The target is a CdiI immunity protein domain-containing protein from Curtobacterium.

Target sequence: MENNEFFREVAARAPEFKSLLAAEFNYDWELDWPDVESVLVHDLDGASYSENEQYRDELDYLLDALPTEGVADEFFKFVGSGLSPKADLGKSARTWMVELRDRVEKNCAIKEGDAG

Starting minibinder sequence: PISDEEAVEEIRELRIRLREKLERVRRRARSNGTEGSPDFEELLLMIIRRFEKRARRVAEAASQ

The predicted pose of the binder on its target:
């Protein structure tokens, strides 16, 4: 009960990441994509500077707001993610979020130079 | 680069896949008792938005 209120507030601060988990990685996402990497190439590497900047800002917030592996796992369940980092990738949710944060930070640097 | 004909075909396919995905999502929501809730309606809109982004990228690729 109290965790649902907290998670609802957290999700409201991270709408693009919620959409990635719930909509792009919905329960049948494998009908659309051959693997997780193809989603990330399309949705992160192929996205604009400002979209990557938003993902970076959201992931910075989430990593602070969800400080343990257990809380992060419960957040993924709360938003309805069809992707389980442990089951699908052999990683904790926090480890995967750190990797995504690093990826979008790199994308921001690349795209800032490209866009001028 | 892709041709106009290839882009039209890809966009048509994306829209068919969108309809099929929305049907599956609704079916799951009905079985879970969540159809019509604000969270469910938000999910549908998020899915639609993501497919429309894909379609726009396909169309942009053809205008190269």
């Amino acid at each position: 009960m109290e965790n649902n209120e907290f998670f609802r507030e957290v999700a409201a601060r991270a709408p693009e990441f919620k959409s990635l988990l719930a909509a792009e990685f919905n329960y049948d996402w494998e009908l659309d994509w051959p693997d997780v990497e193809s989603v990330l190439v399309h949705d992160l590497d192929g996205a604009s500077y400002s979209e990557n900047e938003q993902y970076r800002d959201e992931l910075d917030y989430l990593l602070d707001a969800l400080p343990t592996e257990g809380v992060a796992d419960e957040f993924f369940k709360f938003v309805g993610s069809g992707l389980s980092p442990k089951a699908d990738l052999g990683k904790s949710a926090r480890t995967w979020m750190v990797e995504l944060r690093d990826r979008v930070e790199k994308n921001c640097a690349i795209k800032e130079g490209d866009a001028g | 680069p892709i041709s106009d004909e290839e882009a039209v075909e890809e966009i048509r396919e994306l829209r068919i896949r969108l309809r099929e995905k929305l049907e599956r999502v609704r079916r799951r929501a009905r079985s879970n008792g969540t159809e019509g809730s604000p969270d469910f309606e938000e999910l549908l809109l998020m899915i639609i938005r993501r497919f429309e982004k894909r379609a726009r990228r396909v169309a942009e690729a053809a205008s190269q």

Every structure here, and every verdict on whether binding rises, falls or holds, is computed rather than measured.

Q: What happens when the binder takes Arg28 to Ile in helix 1 and Lys53 to Glu in helix 2?

A: Computed binding goes down sharply, so the starting design remains the incumbent. Arg28 rests against the target's Tyr27, a contact Ile does not keep. Lys53 forms a salt bridge with the target's Glu51, whereas Glu puts one negative charge beside another. Either mutation could be responsible.

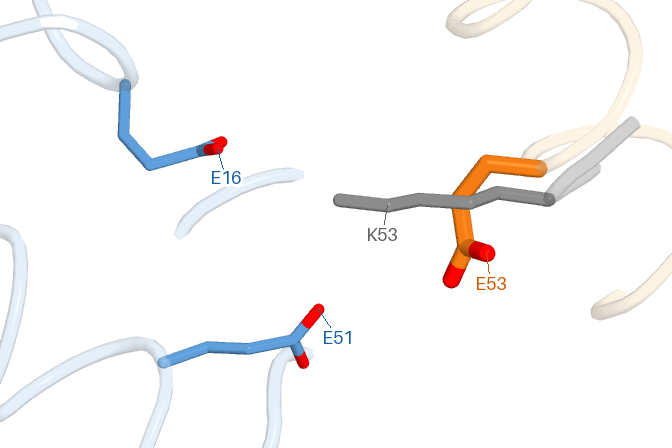
Lys53 to Glu near the target's Glu16 and Glu51, with the old side chain in gray, the new one in orange and target residues in blue. In every panel, a dashed line is a polar contact in that particular model; some don't hold up in repeat predictions, and the text doesn't count them.

Q: How does Lys21 to His, in helix 1, fare?

A: Predicted binding is reduced. His keeps the hydrogen bond to the target's Asn26 but gives up the salt bridges to its Asp28 and Asp32. A shorter, mostly neutral side chain probably suits this acidic patch less well than a long, positive one.

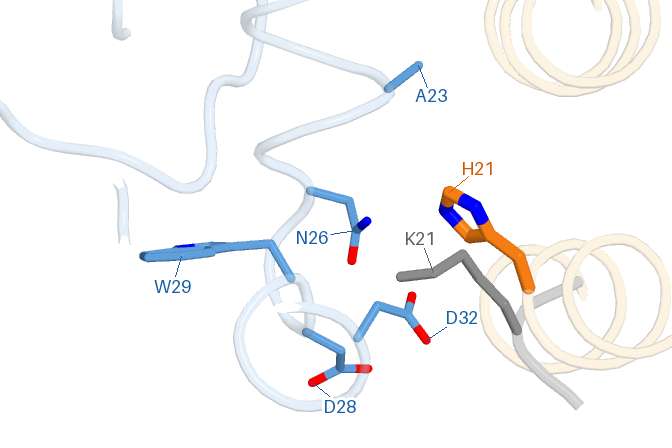
Lys21 to His, with the target's Asn26, Asp28 and Asp32.

Q: What about Arg24 to Gln, one turn along the same helix?

A: Predicted binding is essentially unchanged, and the incumbent stays. Arg24 has a backbone hydrogen bond with the target's Tyr27, pairs with its Asp28 and lies against its Leu31, while Gln only grazes the last two. The binder's Arg28 picks up a salt bridge to Asp28, which may offset the loss.

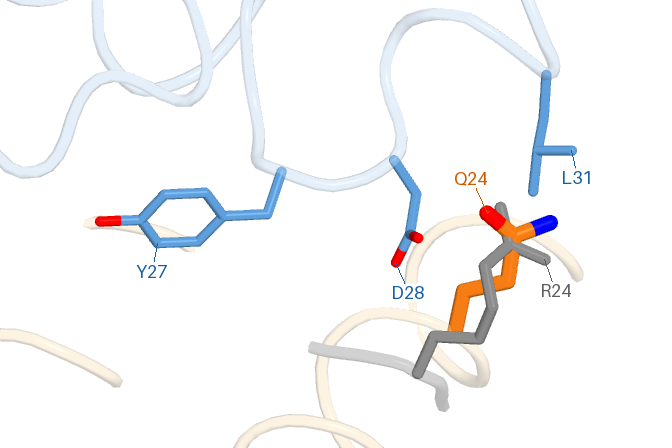
Arg24 to Gln, with the target's Tyr27, Asp28 and Leu31.

Q: What comes of pairing Leu45 to Arg with Lys53 to Ile, both in helix 2?

A: The modelled interface improves, and this variant becomes the incumbent. Position 45 has no steady contact with the target before or after, and Ile53 gives up the salt bridge to the target's Glu51. Meanwhile, the binder's Arg50 gains a bridge to the target's Glu16. The benefit may be indirect, and neither mutation can take the credit alone.

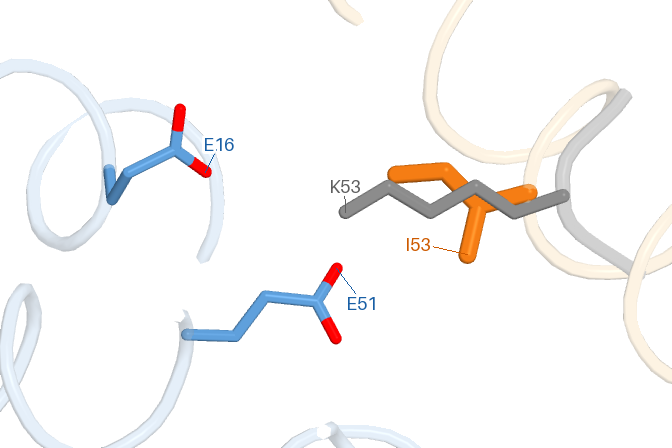
Lys53 to Ile, with the target's Glu16 and Glu51.

Q: On this new incumbent, what do Val25 to Ile in helix 1 and Arg57 to Asn in helix 2 do?

A: The pair scores below the incumbent. Ile25 settles against the target's Tyr27, which Val only brushes. Asn57 still hydrogen bonds to the target's His42 but cannot replace arginine's salt bridge to Glu51, and the binder's Arg50 loses its bridge to Glu16. The lost charge pairs may outweigh the added packing.

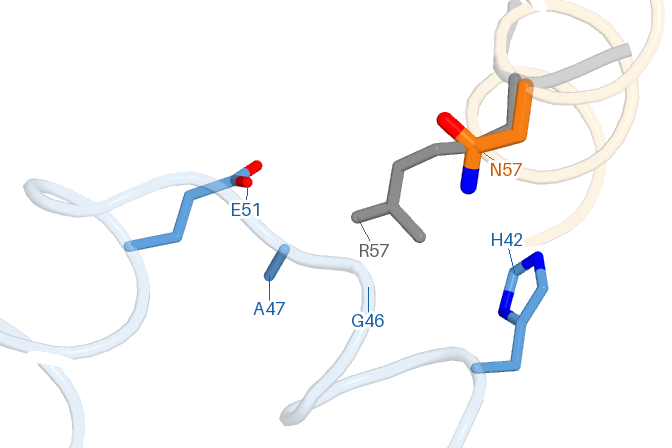
Arg57 to Asn, with the target's His42, Gly46, Ala47 and Glu51.

Q: How does the binder respond to Arg17 to Ile in helix 1 plus Leu43 to Ser in helix 2?

A: Predicted binding is greatly reduced. Ile17 nestles against the target's Leu31 and Asp32, where Arg made little contact. Small, polar Ser43, however, loses leucine's hold on the target's Ala22. That missing hydrophobic contact is a plausible cause, though this trial does not separate the mutations.

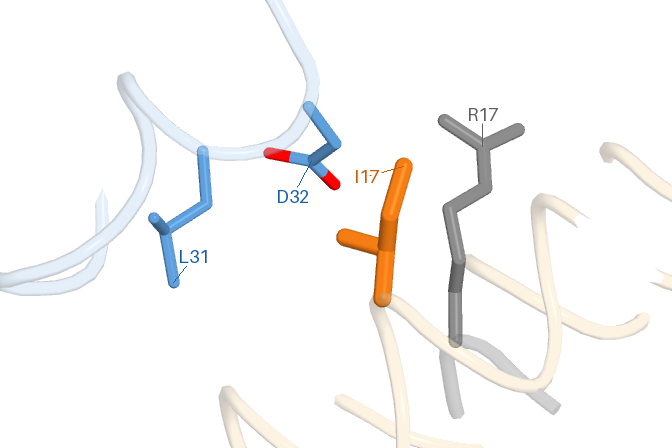
Arg17 to Ile, with the target's Leu31 and Asp32.

Q: What is the effect of Arg54 to Tyr, in helix 2?

A: It is predicted to be tolerated, but is not carried forward. In the incumbent, Arg54 lies against the target's Trp33 and His42. Tyr keeps the His42 contact and hydrogen bonds to the target's Glu24 and Asp43. A ring with a polar tip seems a fair substitute here, with gains and losses elsewhere perhaps cancelling.

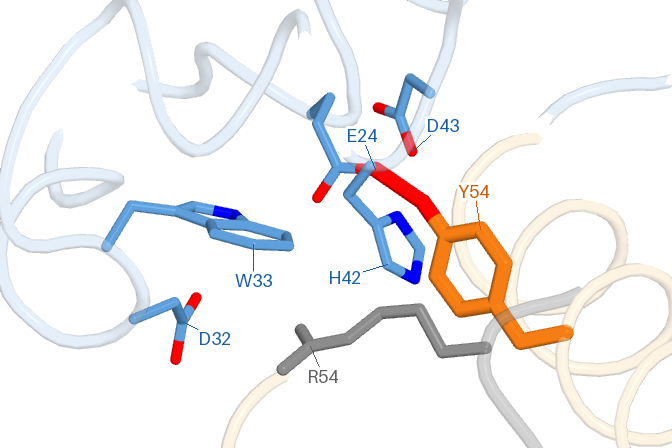
Arg54 to Tyr, with the target's Glu24, Trp33, His42 and Asp43.

Q: What if Val25 to Ile comes with Glu42 to Arg, in helix 2?

A: Computed binding goes down by a wide margin. This time Ile25 only skims the target's Tyr27, as Val does. Reversing the charge at binder position 42 removes its salt bridge to the target's Lys18, and the nearby bridge from binder Asp39 to target Arg8 also disappears. The reversal is the likelier culprit, since this part of the target is positive, but it is not tested alone.

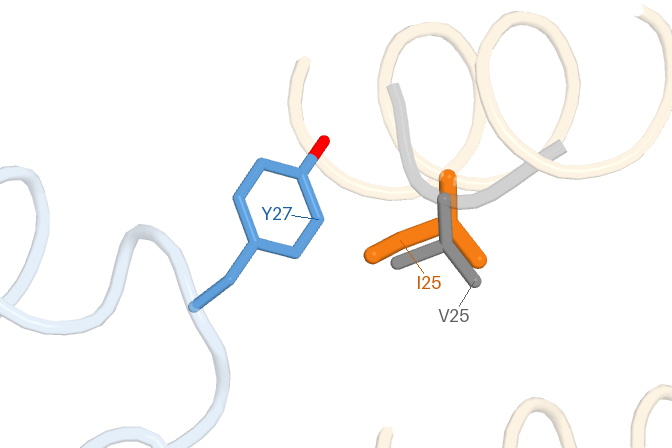
Val25 to Ile, with the target's Tyr27.

Q: How does Met46 to Tyr, in helix 2, turn out?

A: The modelled interface deteriorates. Both side chains sit against the target's Ser19, so the contacts do not explain the drop. Flexible Met may simply fit this surface better than a rigid ring.

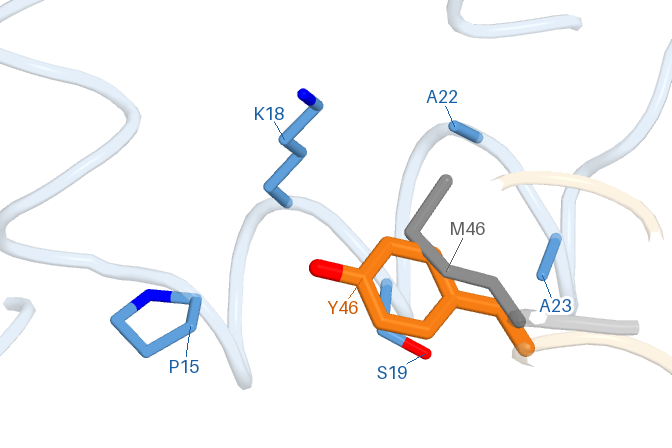
Met46 to Tyr, with the target's Lys18, Ser19 and Ala22.

Q: What does Leu43 to Met do?

A: It is predicted to be very damaging. The binder's Leu43 fits against the target's Ala22, which Met hardly reaches. The salt bridges from binder Asp39 to target Arg8 and from binder Arg50 to target Glu16 go too. Since Met is also hydrophobic, leucine's branched shape appears to matter.

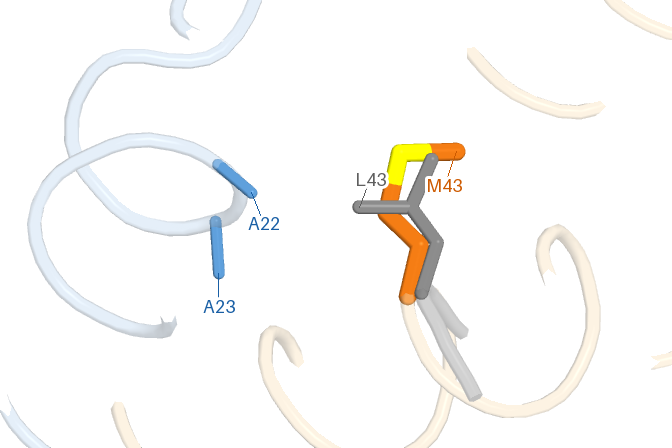
Leu43 to Met, with the target's Ala22 and Ala23.

Q: And Leu43 to Ala?

A: This variant scores far below the incumbent. Ala makes no lasting contact with the target's Ala22, and the same salt bridges vanish. Together with the Met result, this suggests that Leu43 helps seat helix 2 so that its charged residues meet their partners.

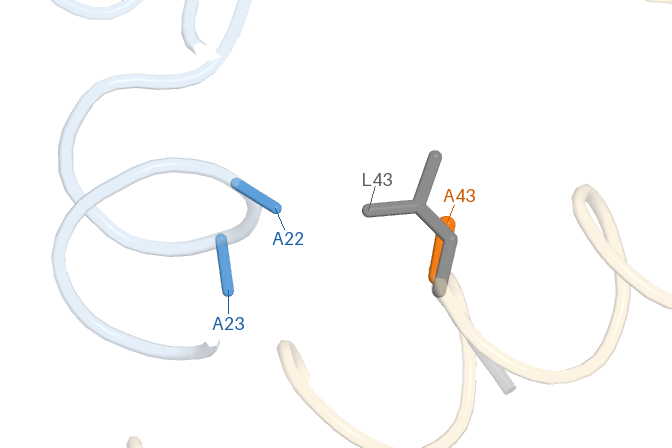
Leu43 to Ala, with the target's Ala22 and Ala23.

Q: What follows from Arg50 to Phe with Arg56 to Leu, both in helix 2?

A: The modelled interface deteriorates badly. Arg50 forms salt bridges with the target's Glu16, Glu24 and Asp43, and hydrogen bonds with its Ser19, Tyr55 and Glu16 backbone. Phe fills much the same site, against Ser19, Leu20 and Ala23, but offers the acids neither charge nor hydrogen bonds. Leu56 loses only a faint contact with the target's Glu51, so position 50 is the stronger suspect.

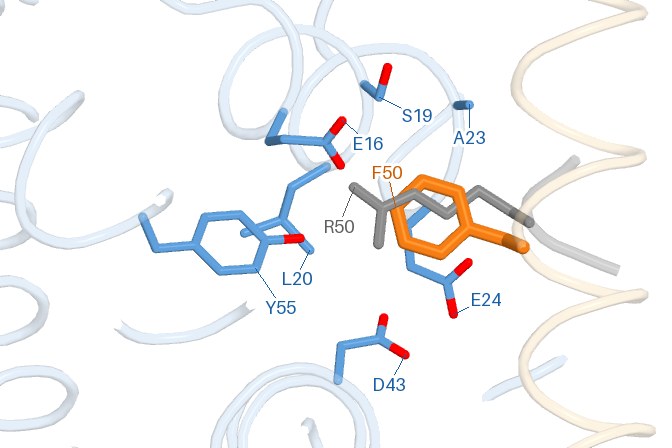
Arg50 to Phe, with the target's Glu16, Ser19, Glu24, Asp43 and Tyr55.

Q: How does Arg50 to Ala fare by itself?

A: Predicted binding is reduced. Ala leaves only a glancing contact with the target's Glu24 in place of arginine's polar network. The drop is smaller than in the previous trial, perhaps because a gap among acids costs less than a nonpolar ring, although the mutation at position 56 clouds that comparison.

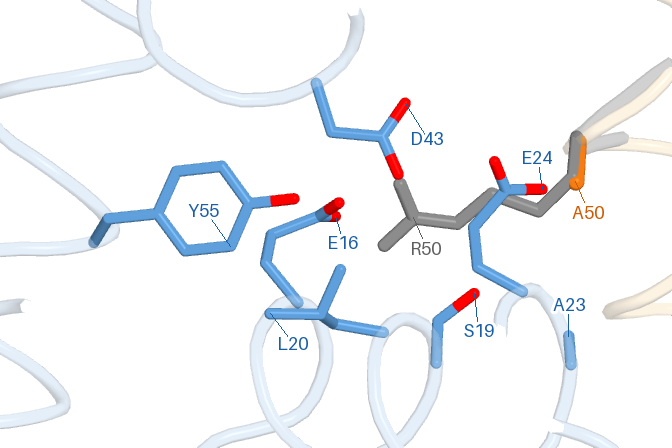
Arg50 to Ala, with the target's Glu16, Ser19, Glu24, Asp43 and Tyr55.

Q: What happens with Leu14 to Ile, in helix 1?

A: Computed binding goes up, and the mutation joins Arg45 and Ile53 in a new incumbent. Neither Leu nor Ile at position 14 has a steady contact with the target. Elsewhere, the binder's Lys21 now presses against the target's Asp28 and hydrogen bonds to its backbone, while binder Arg54 gains a salt bridge to target Asp32. A small shift in how the binder's helices sit could account for this.

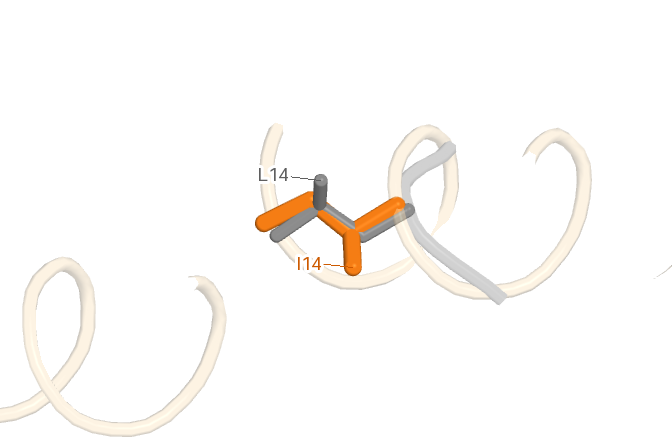
Leu14 to Ile, with no target residue near enough to draw.

Q: What about Pro1 to Gly, in the loop at the binder's N-terminus?

A: Computed binding holds about level, and the incumbent keeps Pro. Neither residue engages the target, so extra flexibility at this tip probably matters little.

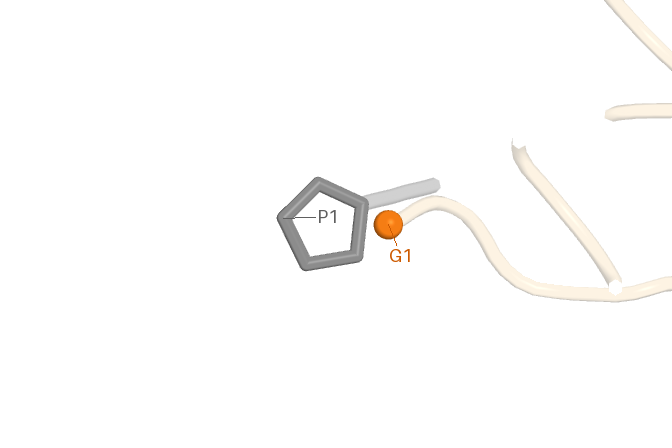
Pro1 to Gly, with no target residue close enough to show.

Q: What does Glu41 to Leu, in helix 2, bring?

A: Predicted binding is about the same, and the mutation is not kept. Position 41 has no regular partner on the target either way, which may be why it can lose its charge with so little effect.

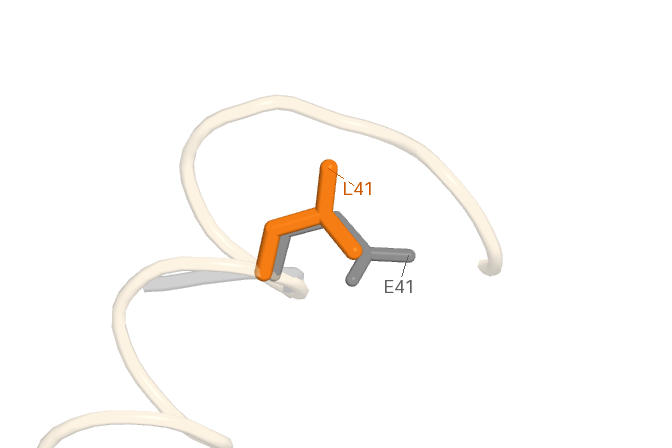
Glu41 to Leu, with no target residue within drawing range.

Q: How do Arg50 to Leu and Arg54 to Phe work out together?

A: The pair is predicted to be severely damaging, and the incumbent stands. Arg50 ties together the target's Glu16, Glu24 and Asp43, while Arg54 bridges to its Glu24 and Asp32. The variant cannot be placed reliably on the target, so its contacts are unknown. Removing both positive charges probably leaves this acidic surface poorly matched.

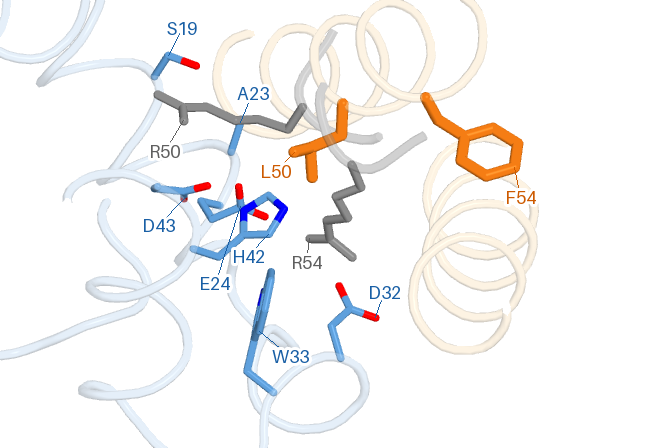
Arg50 to Leu and Arg54 to Phe, laid onto the incumbent's pose, with the target's Glu24, Asp32, Trp33, His42 and Asp43.

The best design overall carries Leu14 to Ile, Leu45 to Arg and Lys53 to Ile. Its predicted binding is improved over the start, and its interface is modelled with confidence.

Final sequence: PISDEEAVEEIREIRIRLREKLERVRRRARSNGTEGSPDFEELLRMIIRRFEIRARRVAEAASQ

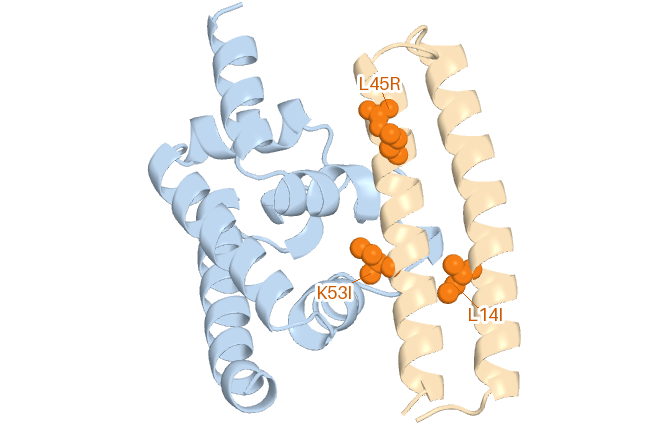
The final complex, with the target in pale blue, the binder in pale orange and the side chains that differ from the start as orange spheres.

The predictions favor a binder that meets this target's acidic surface with long, positive side chains. Single mutations support Arg50, among the target's Glu16, Glu24 and Asp43, and Lys21, beside its Asp28 and Asp32. The final model also pairs binder Arg49 with target Glu16, and binder Arg56 and Arg57 with target Glu51. Where the target turns positive, at Arg8 and Lys18, the binder answers with Asp39 and Glu42, though none of these further pairs is tested in isolation.

For packing, the predictions favor Leu at binder position 43, against the target's Ala22, and Met over Tyr at position 46, against its Ser19. There is more freedom at binder positions 24 and 54, which accept Gln and Tyr respectively. Positions without direct contacts deserve attention too, since none of the retained side chains steadily touches the target.

The changes to avoid, by these predictions, are shrinking or reshaping the binder's Leu43, taking the charge from its Lys21 or Arg50 and, more tentatively, placing like charges opposite the target's Lys18 or Glu51.